Researcher: The target is CsgH, a curli-like amyloid fiber formation chaperone from Sphingomonas.

Target sequence: MMLPPEPPAVQTPAPDQVAQPVRAIVTRTGNGVHVVLIGESARAIRVDYTLTAGGHGNRATQGGAARLEPGRRATLLDLTQHGGGDWSGVLEVRVDGYPAYRTALHAAG

Starting nanobody, numbered sequentially: QVQLQESGGGLVQAGGSLRLSCAASGTIVSINTSGWYRQAPGKERELVASITSGGTIKYADSVKGRFTISRDNAKNTVYLQMNSLKPEDTAVYYCAVRIDIDAEIGQYIIYWGQGTQVTVSS

Here is the predicted structure of the unmutated complex.
């Protein structure tokens, strides 16, 4: 499946502090949007991620996989999209092959 | 970066035909898969048809025998011929291309078109 479905309703999260090992830092730059995905985990895990993002008429999905090791911060994706006046994004993460979460992203500014 | 431009959508009577086109432009690299997706109001976006660089074609069961995907590599264009159209084919149709950036680690990018409306009236 190349396109994420409509986001499901968020369930009550598990009590574990590491339930969301991949997070996004979204920054509006002069004429674009910069996105960095950071991976961190207290356990050795494999993540599969997709980021579908862009503005009106300029959307793309980038995906990849990574192994996260305890005590090691990883940069999984570092991109800039030019334009992006109405930019939005959805980050989808699978952990050890299982669906984990979806995060809606917006660029302030 | 790749830009996709869809064309060929519109309003058609049931039983009619339409041909969608998707022209790719910009920094064109090796495209691994081209495809058409559709999304009806209130529904999830679904794959309609895809064609790989190696020529493997897939169709959704609901369109087999009625729709044909093809491409013209010289024009960087992919087509969807839609015959025997039904009201349930009504949707926004999106072109998409997939480029594998690093196959060893599964890294890829998919570029999406803006969509073209297809409306099939009874």
């Amino acid at each position: 499946m190349m396109l994420p479905p409509e986001p499901p309703a968020v369930q009550t999260p598990a009590p574990d502090q590491v339930a969301q090992p991949v997070r996004a830092i979204v920054t509006r730059t002069g004429n674009g949007v910069h996105v960095v995905l950071i991976g961190e985990s207290a356990r050795a895990i494999r993540v599969d991620y997709t980021l579908t993002a862009g503005g009106h008429g300029n959307r793309a999905t980038q995906g990849g996989a990574a192994r996260l090791e305890p005590g090691r911060r990883a940069t999984l994706l570092d991109l800039t999209q030019h334009g992006g006046g109405d930019w939005s994004g959805v980050l989808e993460v699978r952990v050890d092959g299982y669906p984990a979460y979806r995060t809606a992203l917006h660029a302030a500014g | 970066q790749v830009q996709l431009q869809e064309s060929g959508g519109g309003l058609v009577q049931a039983g009619g035909s339409l041909r969608l086109s998707c022209a790719a432009s910009g920094t064109i690299v090796s495209i691994n898969t081209s495809g058409w997706y559709r999304q009806a109001p209130g529904k999830e976006r679904e794959l309609v048809a895809s064609i790989t660089s190696g020529g493997t074609i897939k169709y959704a069961d609901s369109v087999k025998g009625r729709f044909t995907i093809s491409r013209d590599n010289a024009k960087n264009t992919v087509y969807l011929q839609m015959n025997s159209l039904k009201p349930e084919d009504t949707a926004v149709y999106y072109c998409a291309v997939r480029i594998d950036i690093d196959a060893e680690i599964g890294q890829y990018i998919i570029y999406w078109g803006q969509g073209t409306q297809v409306t099939v009236s009874s």

Modeller: All structures and binding effects here are predicted from modelled interfaces, not measured.

Researcher: Is the variant with I109L and I110E expected to keep, gain or lose binding?

Modeller: Likely to lose a great deal. In the binder's CDR3, Ile109 rests against target Ala60 and Gln62, while Ile110 packs on Thr61 and shares a backbone hydrogen bond with it. The variant has no reliable pose, and neither substitution can be blamed individually. The starting design remains the incumbent, the best so far.

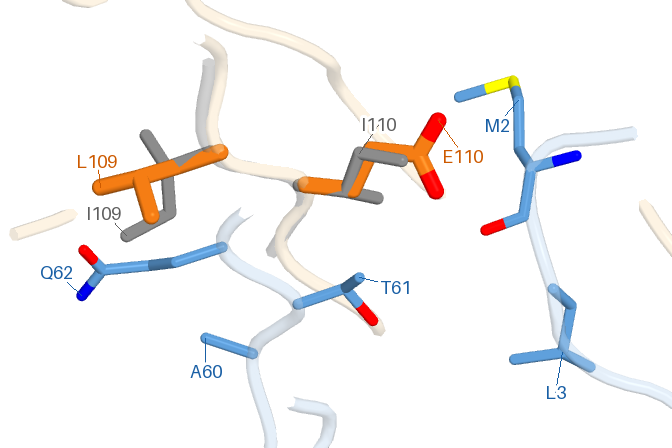
I109L and I110E overlaid on the earlier pose near target Ala60, Thr61 and Gln62, with old side chains gray, new ones orange and target residues blue. In every panel, a dashed line is a polar contact in that particular model; a bond that most other predictions lack is treated as absent in the text.

Researcher: Does Y108T make this a better binder?

Modeller: No, a much worse one, by prediction. Binder Tyr108 lies against target Gly63, and their backbones hydrogen-bond. With threonine, no dependable pose emerges. Glycine has no side chain, so a broad ring may cover that flat patch as threonine cannot.

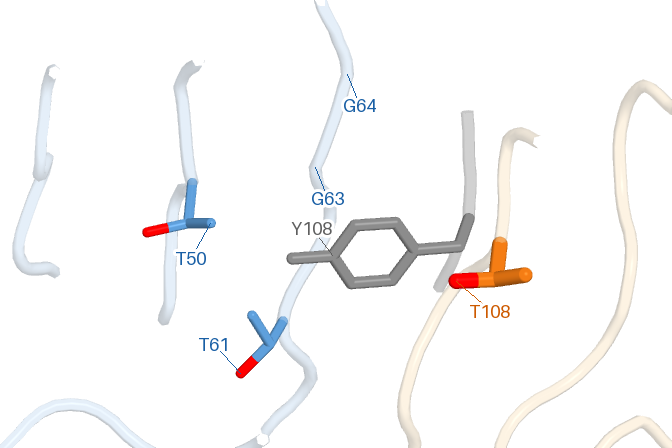
Y108T overlaid on the earlier pose near target Thr61, Gly63 and Gly64.

Researcher: Is the Q107R variant worse at binding than the incumbent?

Modeller: No, it is predicted to be better. Binder Gln107, in CDR3, only grazes target Tyr49, Gly63 and Gly64. Arginine hydrogen-bonds to Gln62 and the Gly63 backbone, and packs against Gly64 and Leu77. Its length and hydrogen-bond donors probably let it engage a surface that glutamine hardly uses. Q107R is carried forward.

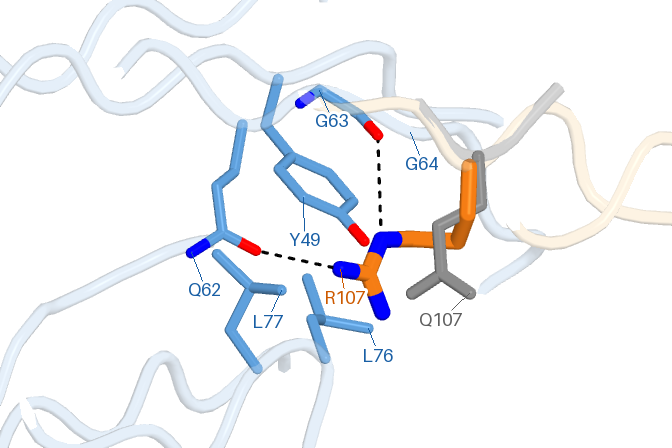
Q107R with target Gln62, Gly63, Gly64 and Leu77.

Researcher: Is the variant with S34W and R107L a weaker or stronger partner?

Modeller: Far weaker, the predictions suggest. Binder position 34, in CDR1, makes no lasting target contact as serine or tryptophan. Leu107 lacks arginine's hydrogen bonds and sits against target Ala66 and Leu76 in a different pose. That suggests position 107 is responsible, though this pair cannot establish it. The incumbent stays.

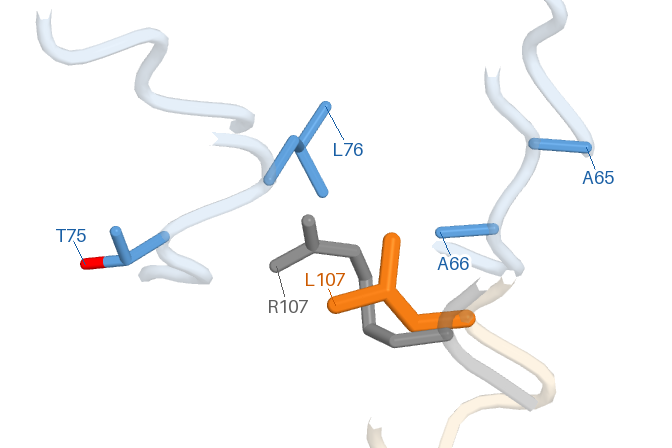
R107L near target Ala66 and Leu76, with the old binder overlaid on the new pose.

Researcher: Should G106F with I109L keep, gain or lose binding?

Modeller: Likely to lose heavily. Binder Gly106, in CDR3, just brushes target Gly63 and Gly64, and Ile109 packs against Ala60 and Gln62. The variant finds no convincing pose. I109L has now appeared in two such pairs, which makes it suspect, but the bulky phenylalanine could also be responsible. Neither is kept.

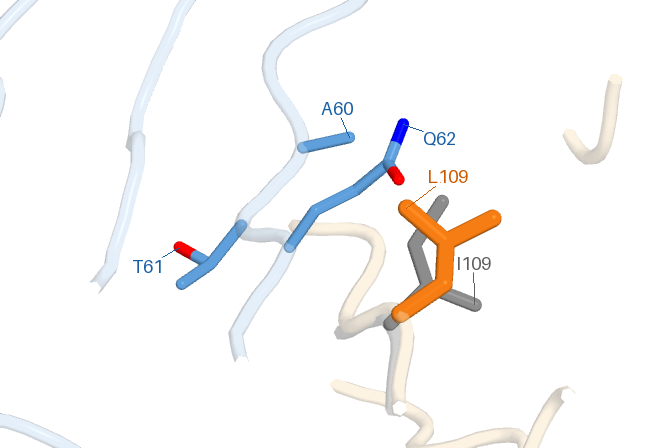
I109L with target Ala60, Thr61 and Gln62.

Researcher: Do A96L and I110S make a better binder?

Modeller: No, the prediction is far worse. Binder Ala96, at the base of CDR3, has no consistent target contact. Ile110 touches target Met2 in the incumbent and keeps its backbone bond to Thr61. No reliable pose remains. Serine gives up hydrophobic surface and leucine might crowd the loop's base, but their effects are not separable.

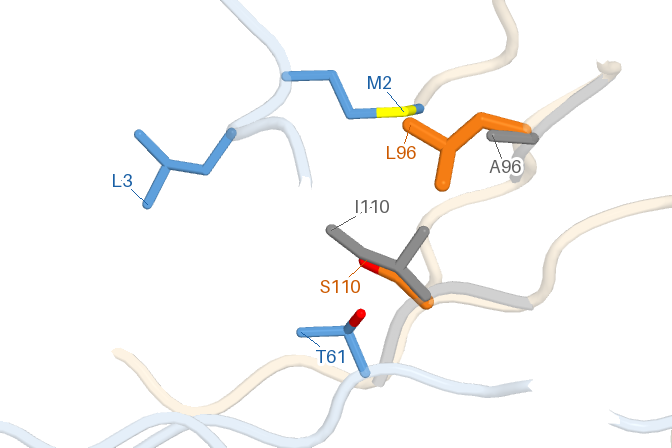
I110S and A96L overlaid on the earlier pose, with target Met2, Leu3 and Thr61.

Researcher: Is R107L alone worse at binding than the incumbent?

Modeller: Yes, it is predicted to be much worse. The binder again adopts a different pose, trading arginine's hydrogen bonds to target Gln62 and Gly63 for leucine packing on Ala66 and Leu76. This substitution therefore suffices for a large loss without S34W. Hydrophobic contact apparently cannot replace arginine's polar reach, so Arg107 stays.

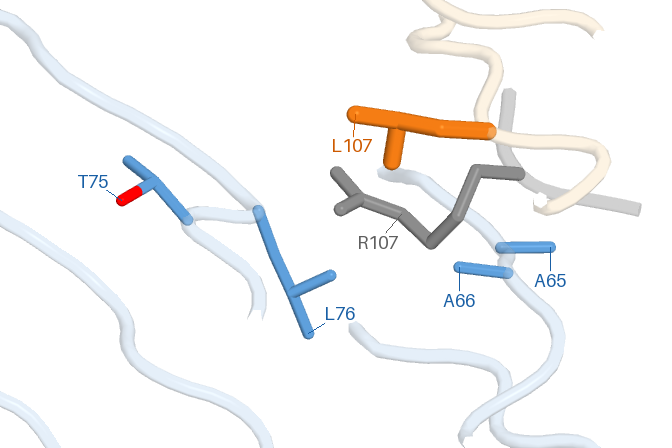
R107L beside target Ala66 and Leu76, with the old binder superimposed on the new pose.

Researcher: Is the Y108L variant a weaker or stronger partner?

Modeller: Much weaker, it appears from the modelling. Tyrosine's packing and backbone bond at target Gly63 give way to an uncertain pose. Leucine has the same backbone groups and is hydrophobic, so those properties seem insufficient. As with threonine, the missing flat ring may matter. Binder Tyr108 stays.

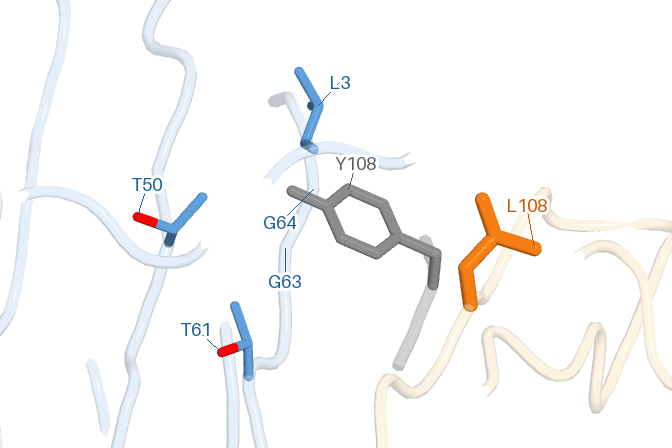
Y108L overlaid on the earlier pose near target Thr50, Gly63 and Gly64.

Researcher: Is T33M expected to keep, gain or lose binding?

Modeller: Likely to keep it about the same. Neither threonine nor methionine at this binder CDR1 position holds a steady contact with the target, so the longer side chain seems to add nothing. The incumbent is unchanged.

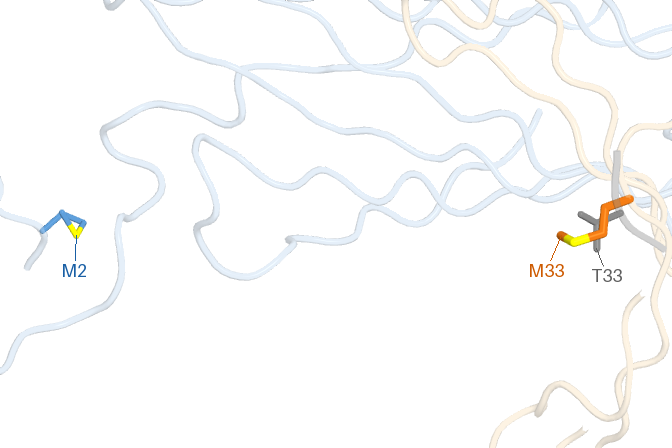
T33M with target Met2.

Researcher: Does R107T make this a better binder?

Modeller: No, a worse one, as computed. Threonine only skims target Tyr49, Gly63 and Gly64, much as glutamine did. It is probably too short to make arginine's hydrogen bonds or reach Leu77. Binder Tyr111 gains packing on target Ala60, but that does not compensate, and arginine is retained.

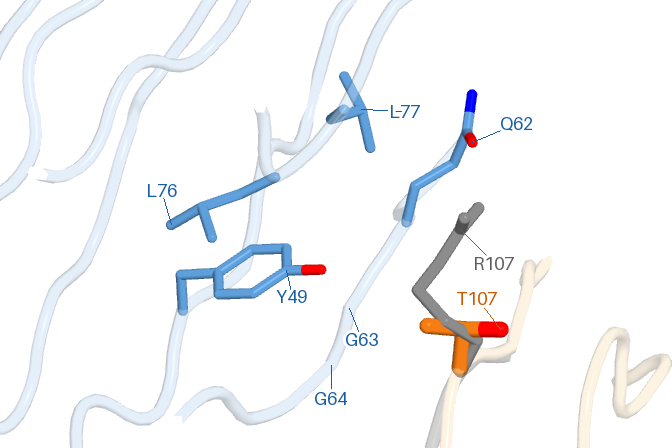
R107T with target Tyr49, Gln62, Gly63 and Gly64.

Researcher: Is the variant with Y108K and I110Y worse at binding than the incumbent?

Modeller: Yes, far worse in the predictions. These binder positions hold the backbone bonds to target Gly63 and Thr61, and with both changed there is no trustworthy pose. Lysine replaces a ring with a flexible, charged chain, while tyrosine adds bulk at 110. Either could disturb the fit, and both are dropped.

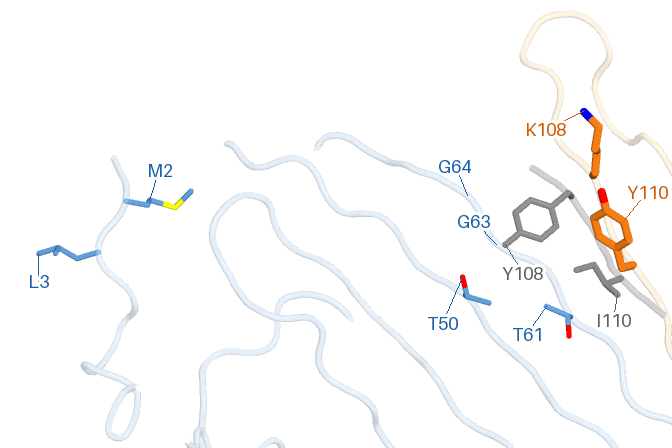
Y108K and I110Y with target Met2, Thr61 and Gly63.

Researcher: Is the variant with Y108F and I110L a weaker or stronger partner?

Modeller: Weaker, the modelling indicates. Both backbone bonds survive in a shifted pose. Binder Phe108 packs on target Gln62 and Gly63, and Leu110 on Pro4 and Thr61 instead of Met2. Retaining a ring and a hydrophobic side chain may preserve the pairing, but the contacts do not explain the loss. The incumbent stands.

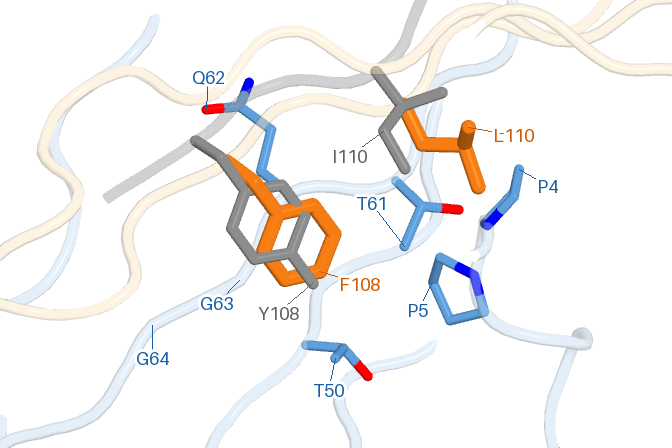
Y108F and I110L with target Pro4, Thr61, Gln62 and Gly63.

Researcher: Would I110T be expected to keep, gain or lose binding?

Modeller: Likely to lose a lot. Isoleucine's contact with target Met2 and backbone bond to Thr61 are replaced by no dependable pose. Threonine is also beta-branched, but smaller and polar, so branching alone seems inadequate. Hydrophobic bulk probably matters here, and binder Ile110 stays.

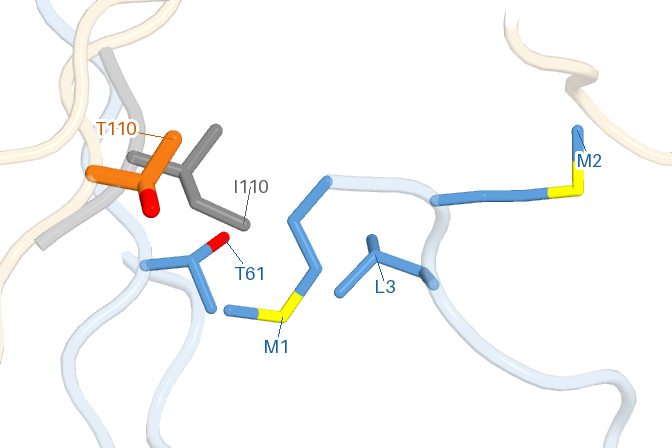
I110T with target Met2, Leu3 and Thr61.

Researcher: Do R98I and Y108H make a better binder?

Modeller: No, a far worse one is predicted. Binder Arg98, in CDR3, scarcely reaches target Met2, whereas Tyr108 sits firmly on Gly63. The variant has no settled pose. Histidine's smaller, more polar ring may be a poor substitute, but Arg98 could also support the loop. Neither substitution is kept.

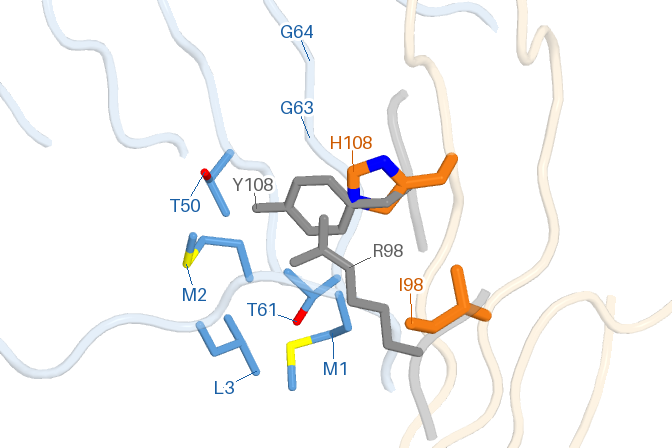
R98I and Y108H with target Met2, Thr61 and Gly63.

Researcher: Is the G106K variant worse at binding than the incumbent?

Modeller: No, it is computed to be better. Where glycine hardly met target Gly63 and Gly64, lysine packs against Ala65. The pose shifts, and binder framework Gln114 gains a hydrogen bond to target His56. Lys106 also approaches target Arg46, a like charge that should repel it. The added packing and adjusted pose may outweigh that cost. G106K joins Q107R in the incumbent.

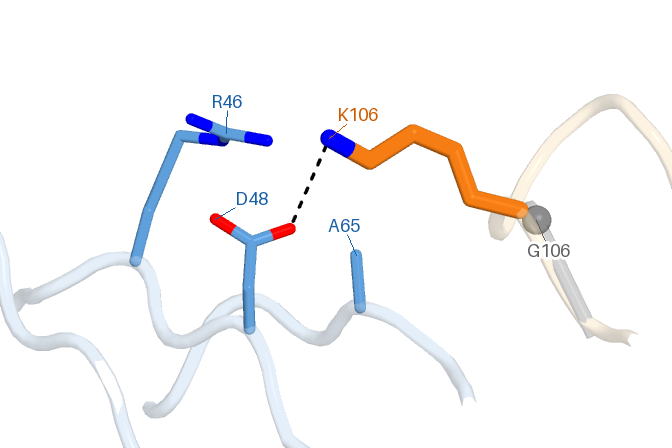
G106K with target Arg46, Asp48 and Ala65.

Researcher: Is the Y111N variant a weaker or stronger partner?

Modeller: Apparently neither, in the predictions. Binder Tyr111, in CDR3, packs on target Ala60, while asparagine only brushes Arg59 and Ala60. The bond from binder Gln114 to target His56 also disappears, so neither that bond nor the ring seems essential. The incumbent keeps tyrosine.

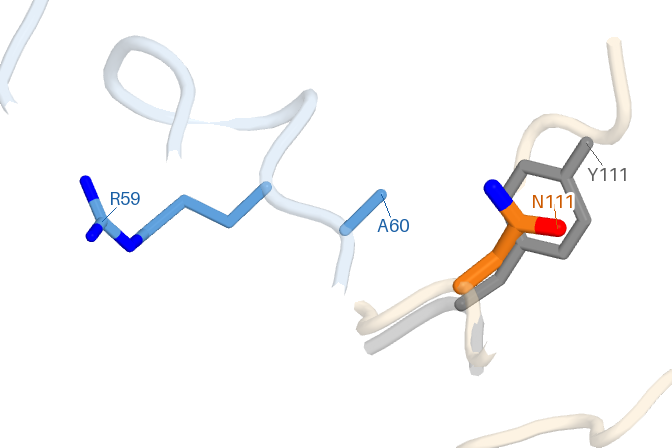
Y111N with target Arg59 and Ala60.

Researcher: Is the variant with I105T and I109V expected to keep, gain or lose binding?

Modeller: Likely to gain. In the binder's CDR3, Thr105 preserves isoleucine's backbone bond to target Ala65, and Val109 preserves the packing on Gln62. Both remain beta-branched, which suits an extended strand. The unchanged contacts do not explain the gain, and neither substitution can take individual credit. Both are carried forward.

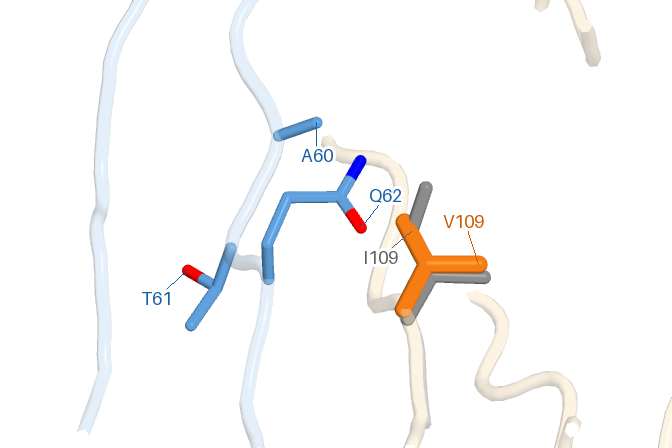
I109V with target Ala60, Thr61 and Gln62.

Researcher: Which design is best overall?

Modeller: The one carrying I105T, G106K, Q107R and I109V. It is predicted to bind far better than the start, with a confidently modelled interface.

Final sequence: QVQLQESGGGLVQAGGSLRLSCAASGTIVSINTSGWYRQAPGKERELVASITSGGTIKYADSVKGRFTISRDNAKNTVYLQMNSLKPEDTAVYYCAVRIDIDAETKRYVIYWGQGTQVTVSS

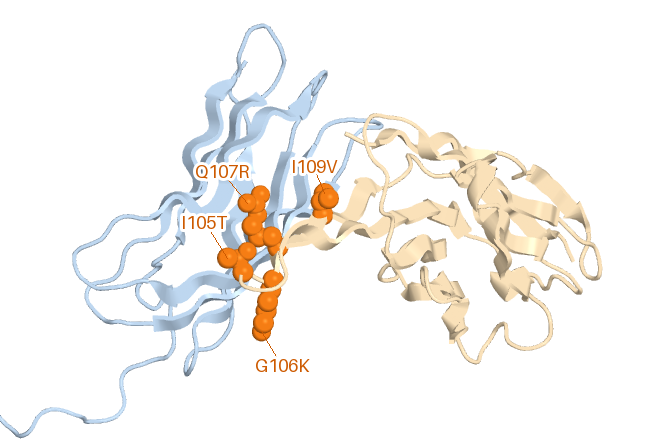
The whole final complex, with the target pale blue, the binder pale orange and side chains that differ from the start as orange spheres.

Researcher: What does this target want from a binder?

Modeller: The predictions favor an extended CDR3 paired along the target's strand. Binder Thr105, Tyr108, Ile110 and framework Trp112 make backbone hydrogen bonds to target Ala65, Gly63, Thr61 and Arg59, respectively. Trp112 also packs on Arg59 and Ala60 and hydrogen-bonds to Thr61, though it is never varied.

Side chains appear to decide whether that pairing holds. The predictions favor tyrosine's broad ring at binder position 108, hydrophobic isoleucine at 110, and beta-branched threonine and valine together at 105 and 109. They prefer lysine to glycine at 106, despite target Arg46 nearby. At 107 they favor long, polar arginine, although in the final complex it packs on target Gly64 without its earlier hydrogen bonds. Positions 33 and 111 each tolerate the substitution tried.

They argue against threonine or leucine at 107 or 108, and threonine at 110. Leucine at 109 and the other replacements at 108 and 110 also warrant caution, though they appear only in pairs.